Engineer: The binder covers a surface of bacterial uroporphyrin-III C-methyltransferase made mostly of loops and helices, rich in arginine and lysine and dotted with aromatic side chains.

The target sequence is: MPVGHEMSDLQRPFLLFTEVGGLAETAPTAIFSVLQRGAVAVTTIHLKRIYDAPSPEDGYRVLVDRVWPRGMTKEKADIDLWAKDIAPSAELRKWFCHDPAKWSDFQKKYREELERNKPALKELMAKAGEKGGRLTLLFGAKDEEHNQAVVLHAFMQSM

The starting minibinder, 63 residues long, is: QYPYYYYLDGEYYYYDSYYDAREDLEDRRDAIENGDYDYDDDEEDREYYAALYAAIEEEFRNL

A model of the two together, with the target as the first chain:
């Protein structure tokens, strides 16, 4: 079965008028209509380590590591998409190598890559909207503060 | 159809093109060489990554 990277891949009522029969009073004259606001597809974006247990609340589960995570099977991962193409380039990943001293420069370099890849990010957001409007970006790094998913999350929030 | 593939770490990975399959194998090998995996640097991890590296090299030959 394929585990390759796929980008495509992977009303309310306000008030009801009621009448009480048999009373001497005349029926209430107020009639409510429910103003159903059109559904605004607001996609929320979340971060989660892929090693944490999947939850139905994760919504659309997307792995954003360039390299498949150690010790993770397709079944345990339970991902909807391996978005390898939006992960940092091979060159950038090798240069960063999880070095905290490079974190500031890494963020700038990865944002430049993401700027060039906005069409793919917009497609991802649209897909998440079709799937209920929750997008969870999955990553493998133990450092939950200094990894590519944090940068991607901030970038997508500002789009 | 996914005619290009490799078998690694108990899983098959399938691709539409030779280039994509090769790129993914290269990424995996580079991750080991660069120490990109979060590991405890004990004997079991070193043995695991050495075996994984050798398996990746074999899959290059089979690709």
């Amino acid at each position: 079965m394929p585990v390759g990277h796929e980008m495509s891949d992977l009303q309310r009522p306000f008030l009801l008028f009621t009448e009480v029969g048999g009373l001497a009073e005349t029926a209430p004259t107020a009639i409510f209509s429910v103003l159903q606001r059109g559904a605004v597809a607001v996609t929320t974006i979340h971060l989660k380590r892929i090693y944490d247990a999947p939850s139905p609340e994760d919504g659309y589960r997307v792995l954003v590591d360039r390299v498949w995570p150690r010790g993770m099977t397709k079944e345990k991962a339970d991902i909807d998409l391996w978005a390898k193409d939006i992960a940092p380039s091979a060159e950038l990943r090798k240069w960063f190598c999880h070095d905290p001293a490079k974190w500031s420069d890494f963020q700038k370099k990865y944002r430049e890559e993401l700027e060039r890849n906005k069409p793919a990010l917009k497609e991802l957001m649209a897909k998440a909207g079709e799937k209920g409007g929750r997008l969870t970006l999955l990553f493998g790094a133990k450092d939950e503060e200094h990894n590519q998913a944090v940068v991607l999350h901030a970038f997508m929030q500002s789009m | 159809q996914y005619p290009y593939y490799y078998y690694l770490d108990g899983e098959y990975y399938y691709y539409d093109s030779y280039y994509d399959a090769r790129e993914d194998l290269e990424d995996r090998r580079d991750a080991i060489e660069n120490g990109d995996y979060d590991y405890d640097d004990d004997e079991e991890d070193r043995e695991y990554y050495a075996a994984l590296y050798a398996a990746i090299e074999e899959e290059f030959r089979n690709l």

How do they meet?

Analyst: The structures and binding effects here are all predictions, not measurements, and may be mistaken. The binder's second strand lies against target W68, T73, K74 and W82. Acidic residues on its first helix face target R66, K84 and K94, while its second helix meets R70. Each design is compared with the best so far, called the reference.

Engineer: What happens with Y6->F, D24->Q and D30->E in the binder?

Analyst: The design comes out far behind in the prediction. In the reference, binder D24 and D30 form salt bridges with target K84 and K94, while Y6, on the first strand, has no lasting contact. Glutamine removes a charge and glutamate extends one, but the variant cannot be placed reliably, so the cause stays open.

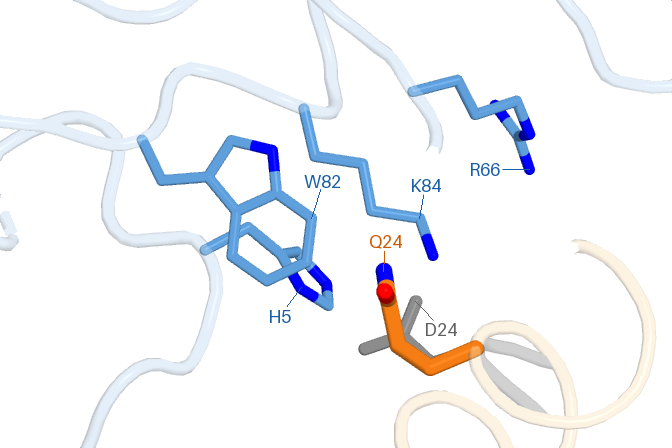
D24->Q is overlaid on the reference pose near target R66, W82 and K84, with the old side chain gray, the new one orange and target residues blue. These views use one predicted model apiece and draw its polar contacts as dashes; the text counts only contacts that most of the models share.

Engineer: And E11->D, D27->A and A31->S?

Analyst: They are predicted to destabilize the complex greatly. Binder E11 originally meets target T73 and K74, D27 pairs with R66 and K84, and A31 rests against V67. Removing the acid at 27 could be costly, but the new arrangement is too uncertain to single out any mutation.

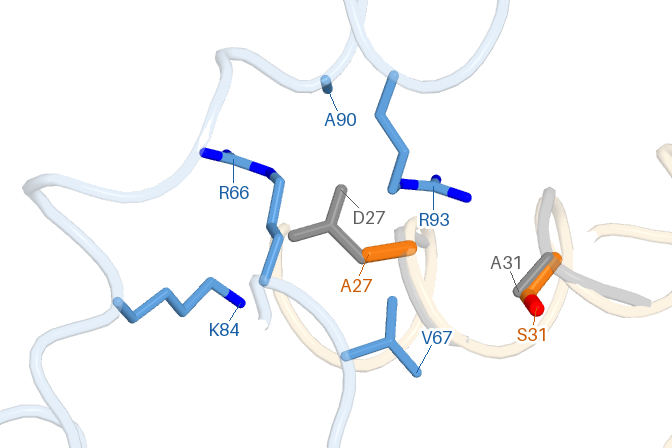
D27->A and A31->S are overlaid on the reference pose near target R66, V67 and K84.

Engineer: What about Y13->F, Y49->L and A54->E?

Analyst: This design comes out far ahead in the prediction and becomes the reference, carrying all three forward. On the second strand, binder F13 sheds a hydroxyl but keeps tyrosine's contacts with target W68 and W82. On the second helix, L49 gives up contact with target R70, and position 54 stays off the interface. Binder D9 gains a hydrogen bond to the target's G71 backbone. A less polar ring may suit the tryptophans, though the credit cannot be divided.

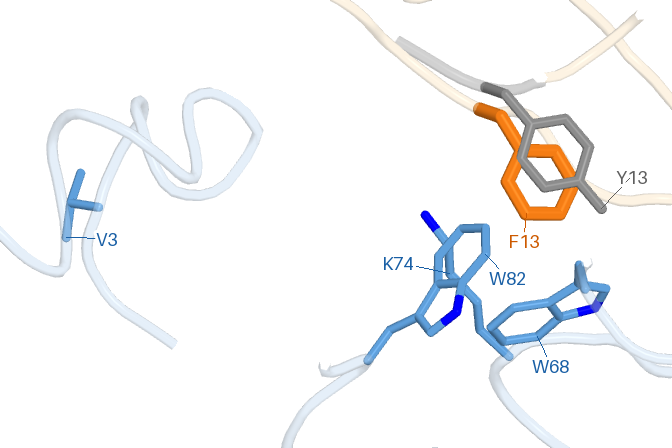
Y13->F is shown with target W68, K74 and W82.

Engineer: What does E11->D do alone?

Analyst: It is predicted to stabilize the complex, and it joins the reference. Both acids form a salt bridge with target K74 and a hydrogen bond to its backbone, but aspartate also nestles against T73. Being one carbon shorter, it may seat the strand more snugly. Elsewhere, binder D27 gains contact with target V67, and D36 a hydrogen bond to H98.

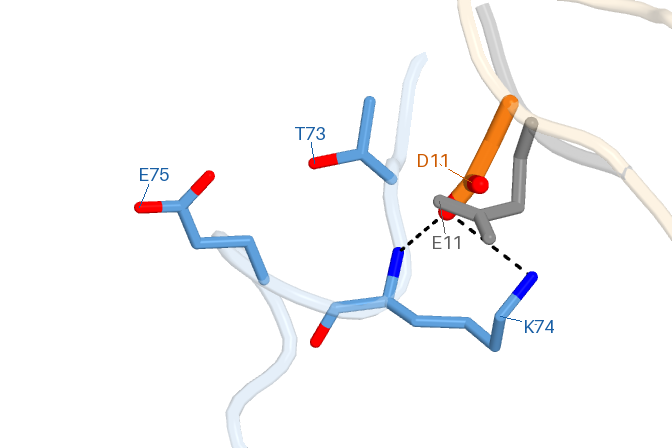
E11->D is shown with target T73, K74 and E75.

Engineer: How does Y48->S fare on the second helix?

Analyst: It falls behind in the prediction. Binder Y48 lies against target R70 and hydrogen-bonds to the G71 backbone, whereas serine only grazes R70. Serine still has a hydroxyl, but probably lacks the ring's reach and broad surface.

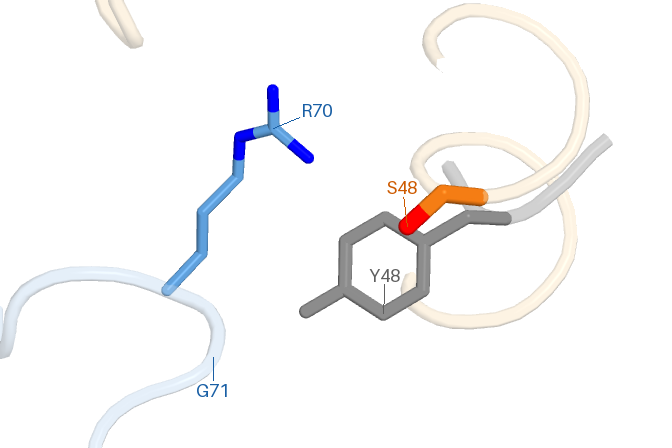
Y48->S is shown with target R70 and G71.

Engineer: Suppose the mutations are D11->N, D16->S and D30->E.

Analyst: The prediction puts that design behind. Binder N11 hydrogen-bonds to the target backbone at M72 and K74 but, being neutral, loses the K74 salt bridge. E30 only brushes target K94, and loop position 16 stays out of contact. The lost charge pairing may outweigh the added hydrogen bond.

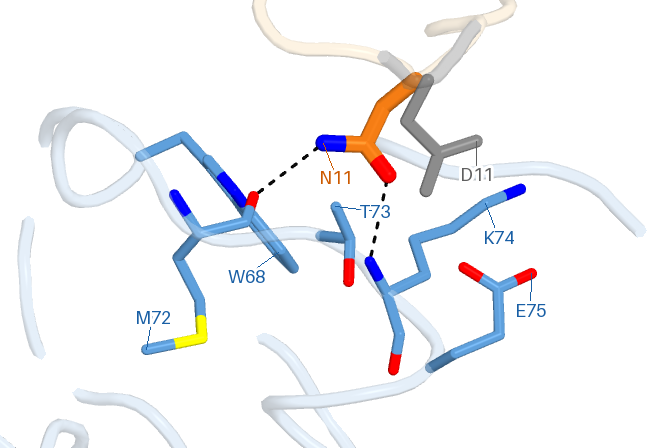
D11->N is shown with target M72, T73 and K74.

Engineer: And D11->N with D42->T and E58->R?

Analyst: A large destabilization is predicted, and the binder changes position. N11 again trades the target K74 salt bridge for a hydrogen bond to M72. Binder positions 42 and 58 have no lasting contact before or after, yet Y39 loses target Y51, R70 and K142. All three mutations make the binder less negative, which may suit this basic surface poorly.

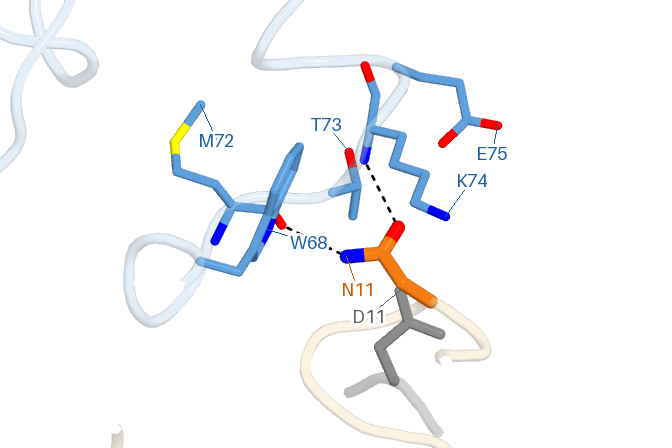
D11->N appears beside target W68, M72 and K74.

Engineer: What about E57->L, on the second helix?

Analyst: It comes out far behind in the prediction. Neither side chain consistently touches the target, so direct contacts do not explain this. The binder settles differently, with R28 leaving target W68, and Y37 and Y48 each losing an interaction with R70.

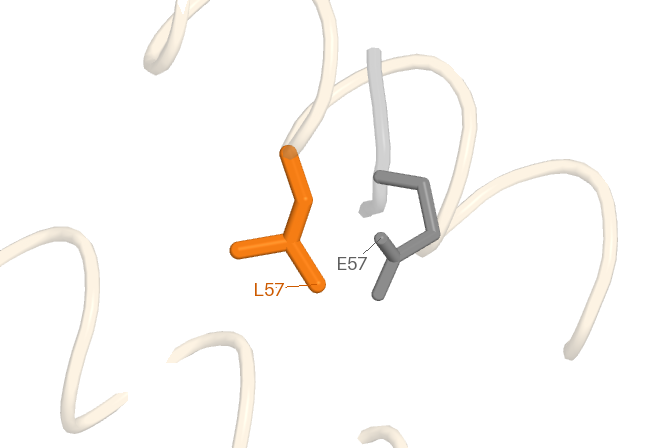
E57->L is shown with the old binder overlaid on the new pose and no target residue close enough to draw.

Engineer: And D30->E by itself?

Analyst: It comes out about level in the prediction, so the reference keeps D30. Either acid lies against target K94 and forms the salt bridge, perhaps because a flexible lysine accommodates both lengths. This suggests the accompanying mutations mattered more in the earlier designs containing E30.

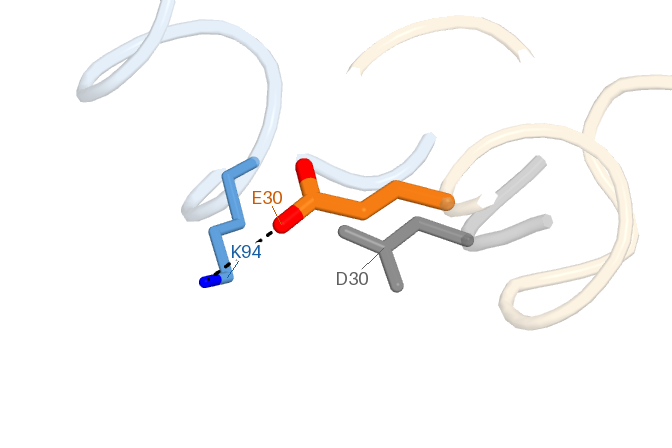
D30->E is shown with target K94.

Engineer: What does D11->Y do?

Analyst: It is predicted to destabilize the complex greatly. Tyrosine still touches target T73 and K74, but without aspartate's salt bridge or hydrogen bond. Neighboring binder Y12 also loses its backbone hydrogen bond to K74. Bulk seems a poor substitute for these polar links.

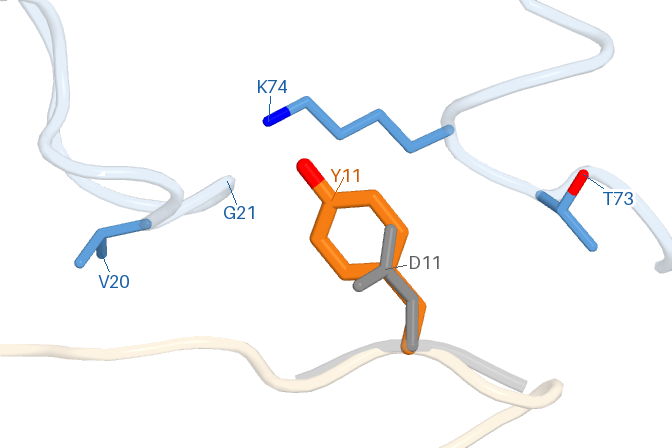
D11->Y is shown near target T73 and K74, with the old binder overlaid on the new pose.

Engineer: How about combining D11->N, D16->S and Y48->S?

Analyst: That lands behind the reference in the prediction. Binder N11 bonds to the target backbone but lacks the K74 salt bridge, S48 loses the G71 bond and scarcely reaches R70, and position 16 remains uninvolved. Changes at either contact site could contribute.

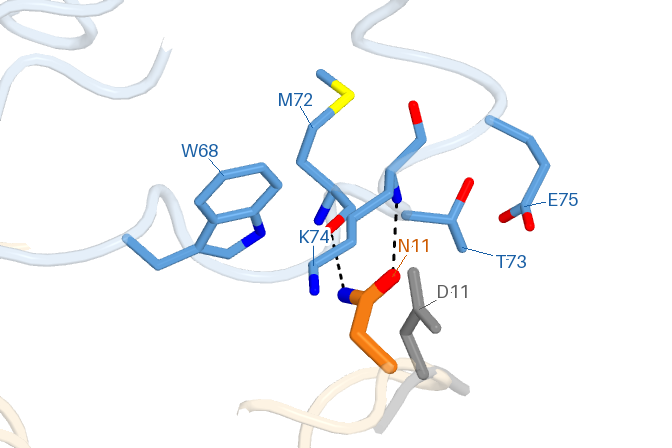
D11->N is drawn among target M72, T73, K74 and E75.

Engineer: And D11->Y, F13->I and Y37->E?

Analyst: The design is far behind in the prediction, with no dependable placement on the target. In the reference, binder loop residue Y37 fits against target V67, P69 and R70 and hydrogen-bonds to W68 and R70, while F13 touches W68. Both rings disappear, but tyrosine at 11 is already unfavorable alone, so their share is unclear.

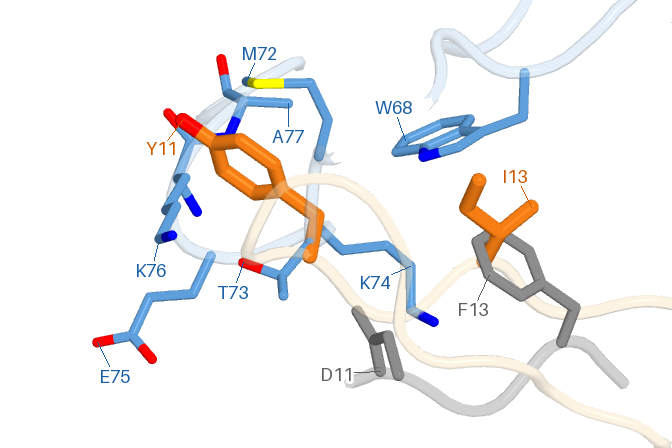
D11->Y and F13->I are overlaid on the reference pose near target W68, T73 and K74.

Engineer: What happens with D36->T, in the loop between the helices?

Analyst: Destabilization is predicted. Binder D36 makes a salt bridge with target R93 and a hydrogen bond to H98. Threonine touches C97 and H98, but loses the H98 bond and offers R93 only a hydrogen bond. The charged group probably serves these partners better.

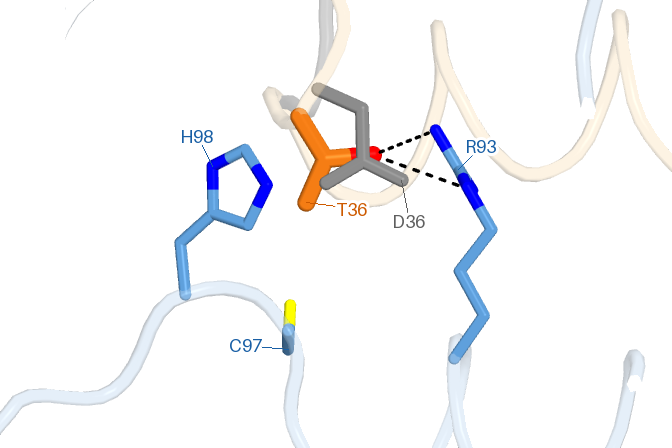
D36->T is shown with target R93, C97 and H98.

Engineer: What about F13->Y, E47->A and F60->M?

Analyst: Together they come out behind in the prediction. Binder Y13 keeps contact with target W68 and adds a hydrogen bond to it, but D36 loses its bond to H98. Positions 47 and 60, on the second helix, stay off the interface. This fits a preference for phenylalanine at 13 without isolating it.

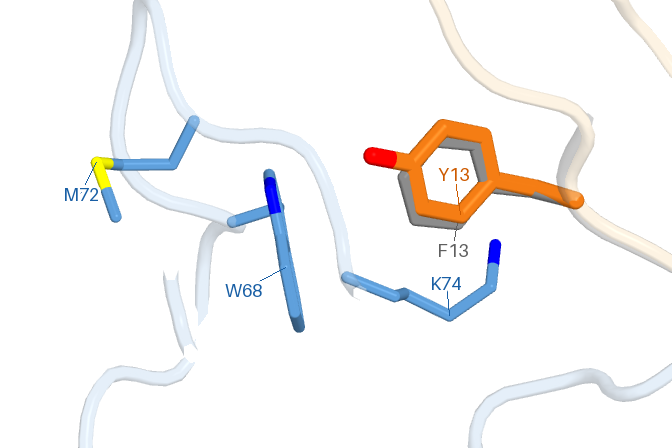
F13->Y is shown near target W68, M72 and K74, with the old binder overlaid on the new pose.

Engineer: And D11->Y, D45->H and Y48->K?

Analyst: These are predicted to destabilize the complex severely, leaving the new contacts uncertain. The reference pairs binder D11 with target K74, and holds target R70 through D45's charge and Y48's ring. Both acids are now gone, and lysine might repel the arginine, though these effects cannot be separated.

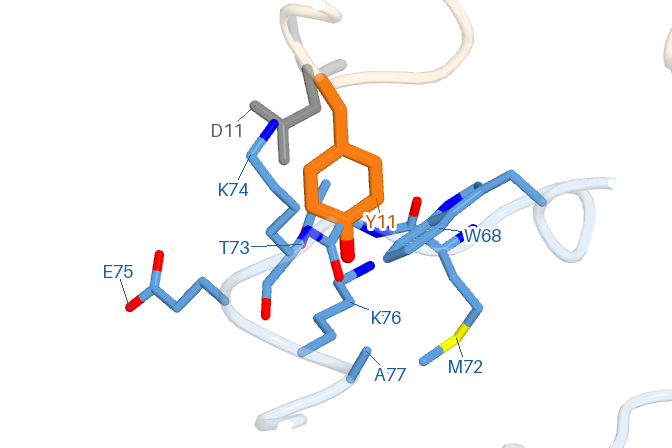
D11->Y is overlaid on the reference pose near target T73, K74 and E75.

Engineer: How does D11->L fare?

Analyst: The prediction places it far behind. Leucine leaves aspartate's partners, target T73 and K74, for V3 and W68. The binder moves, and its Y12 loses the backbone bond to K74. Leucine branches like aspartate, so the missing charge and polarity are the likelier problem.

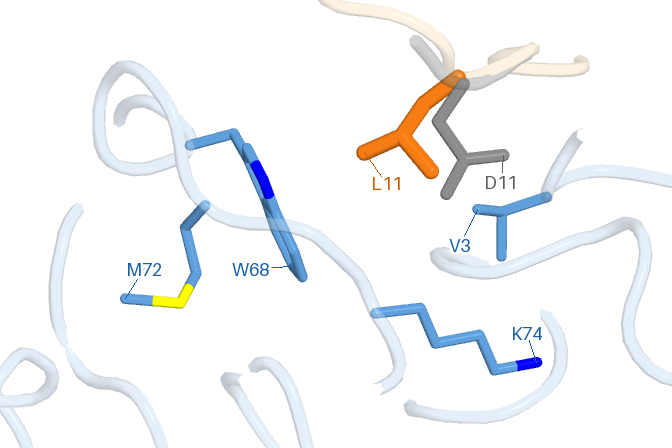
D11->L is shown near target V3, W68 and K74, with the old binder overlaid on the new pose.

Engineer: Which design is best overall?

Analyst: The one carrying E11->D, Y13->F, Y49->L and A54->E. It comes out far ahead of the start in the prediction, with a confidently modelled interface.

Its sequence is: QYPYYYYLDGDYFYYDSYYDAREDLEDRRDAIENGDYDYDDDEEDREYLAALYEAIEEEFRNL

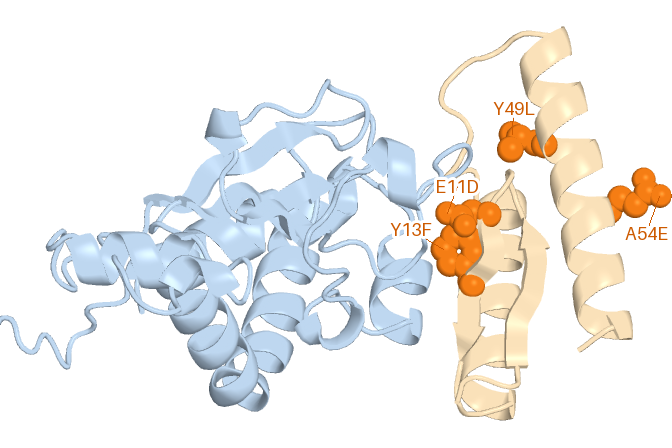
The whole final complex shows the target in pale blue and the binder in pale orange, with side chains that differ from the start as orange spheres.

Engineer: So what does this target want from a binder?

Analyst: The predictions favor acids facing its basic residues and aromatic rings along its V67 to G71 loop. Single mutations support aspartate at binder position 11 for target K74, aspartate at 36 for R93 and H98, and tyrosine at 48 for R70 and G71. Either acid at 30 serves K94. Phenylalanine at 13, against W68, is supported only in combinations.

The modelled interface also uses binder E23 and D27 at target R66, D24 at K84, D45 at R70, and Y37 and Y39 around R70, though none is tested alone. The predictions argue against leucine, tyrosine and probably asparagine at 11, threonine at 36, serine at 48, and leucine at 57, even though that position lies outside the interface.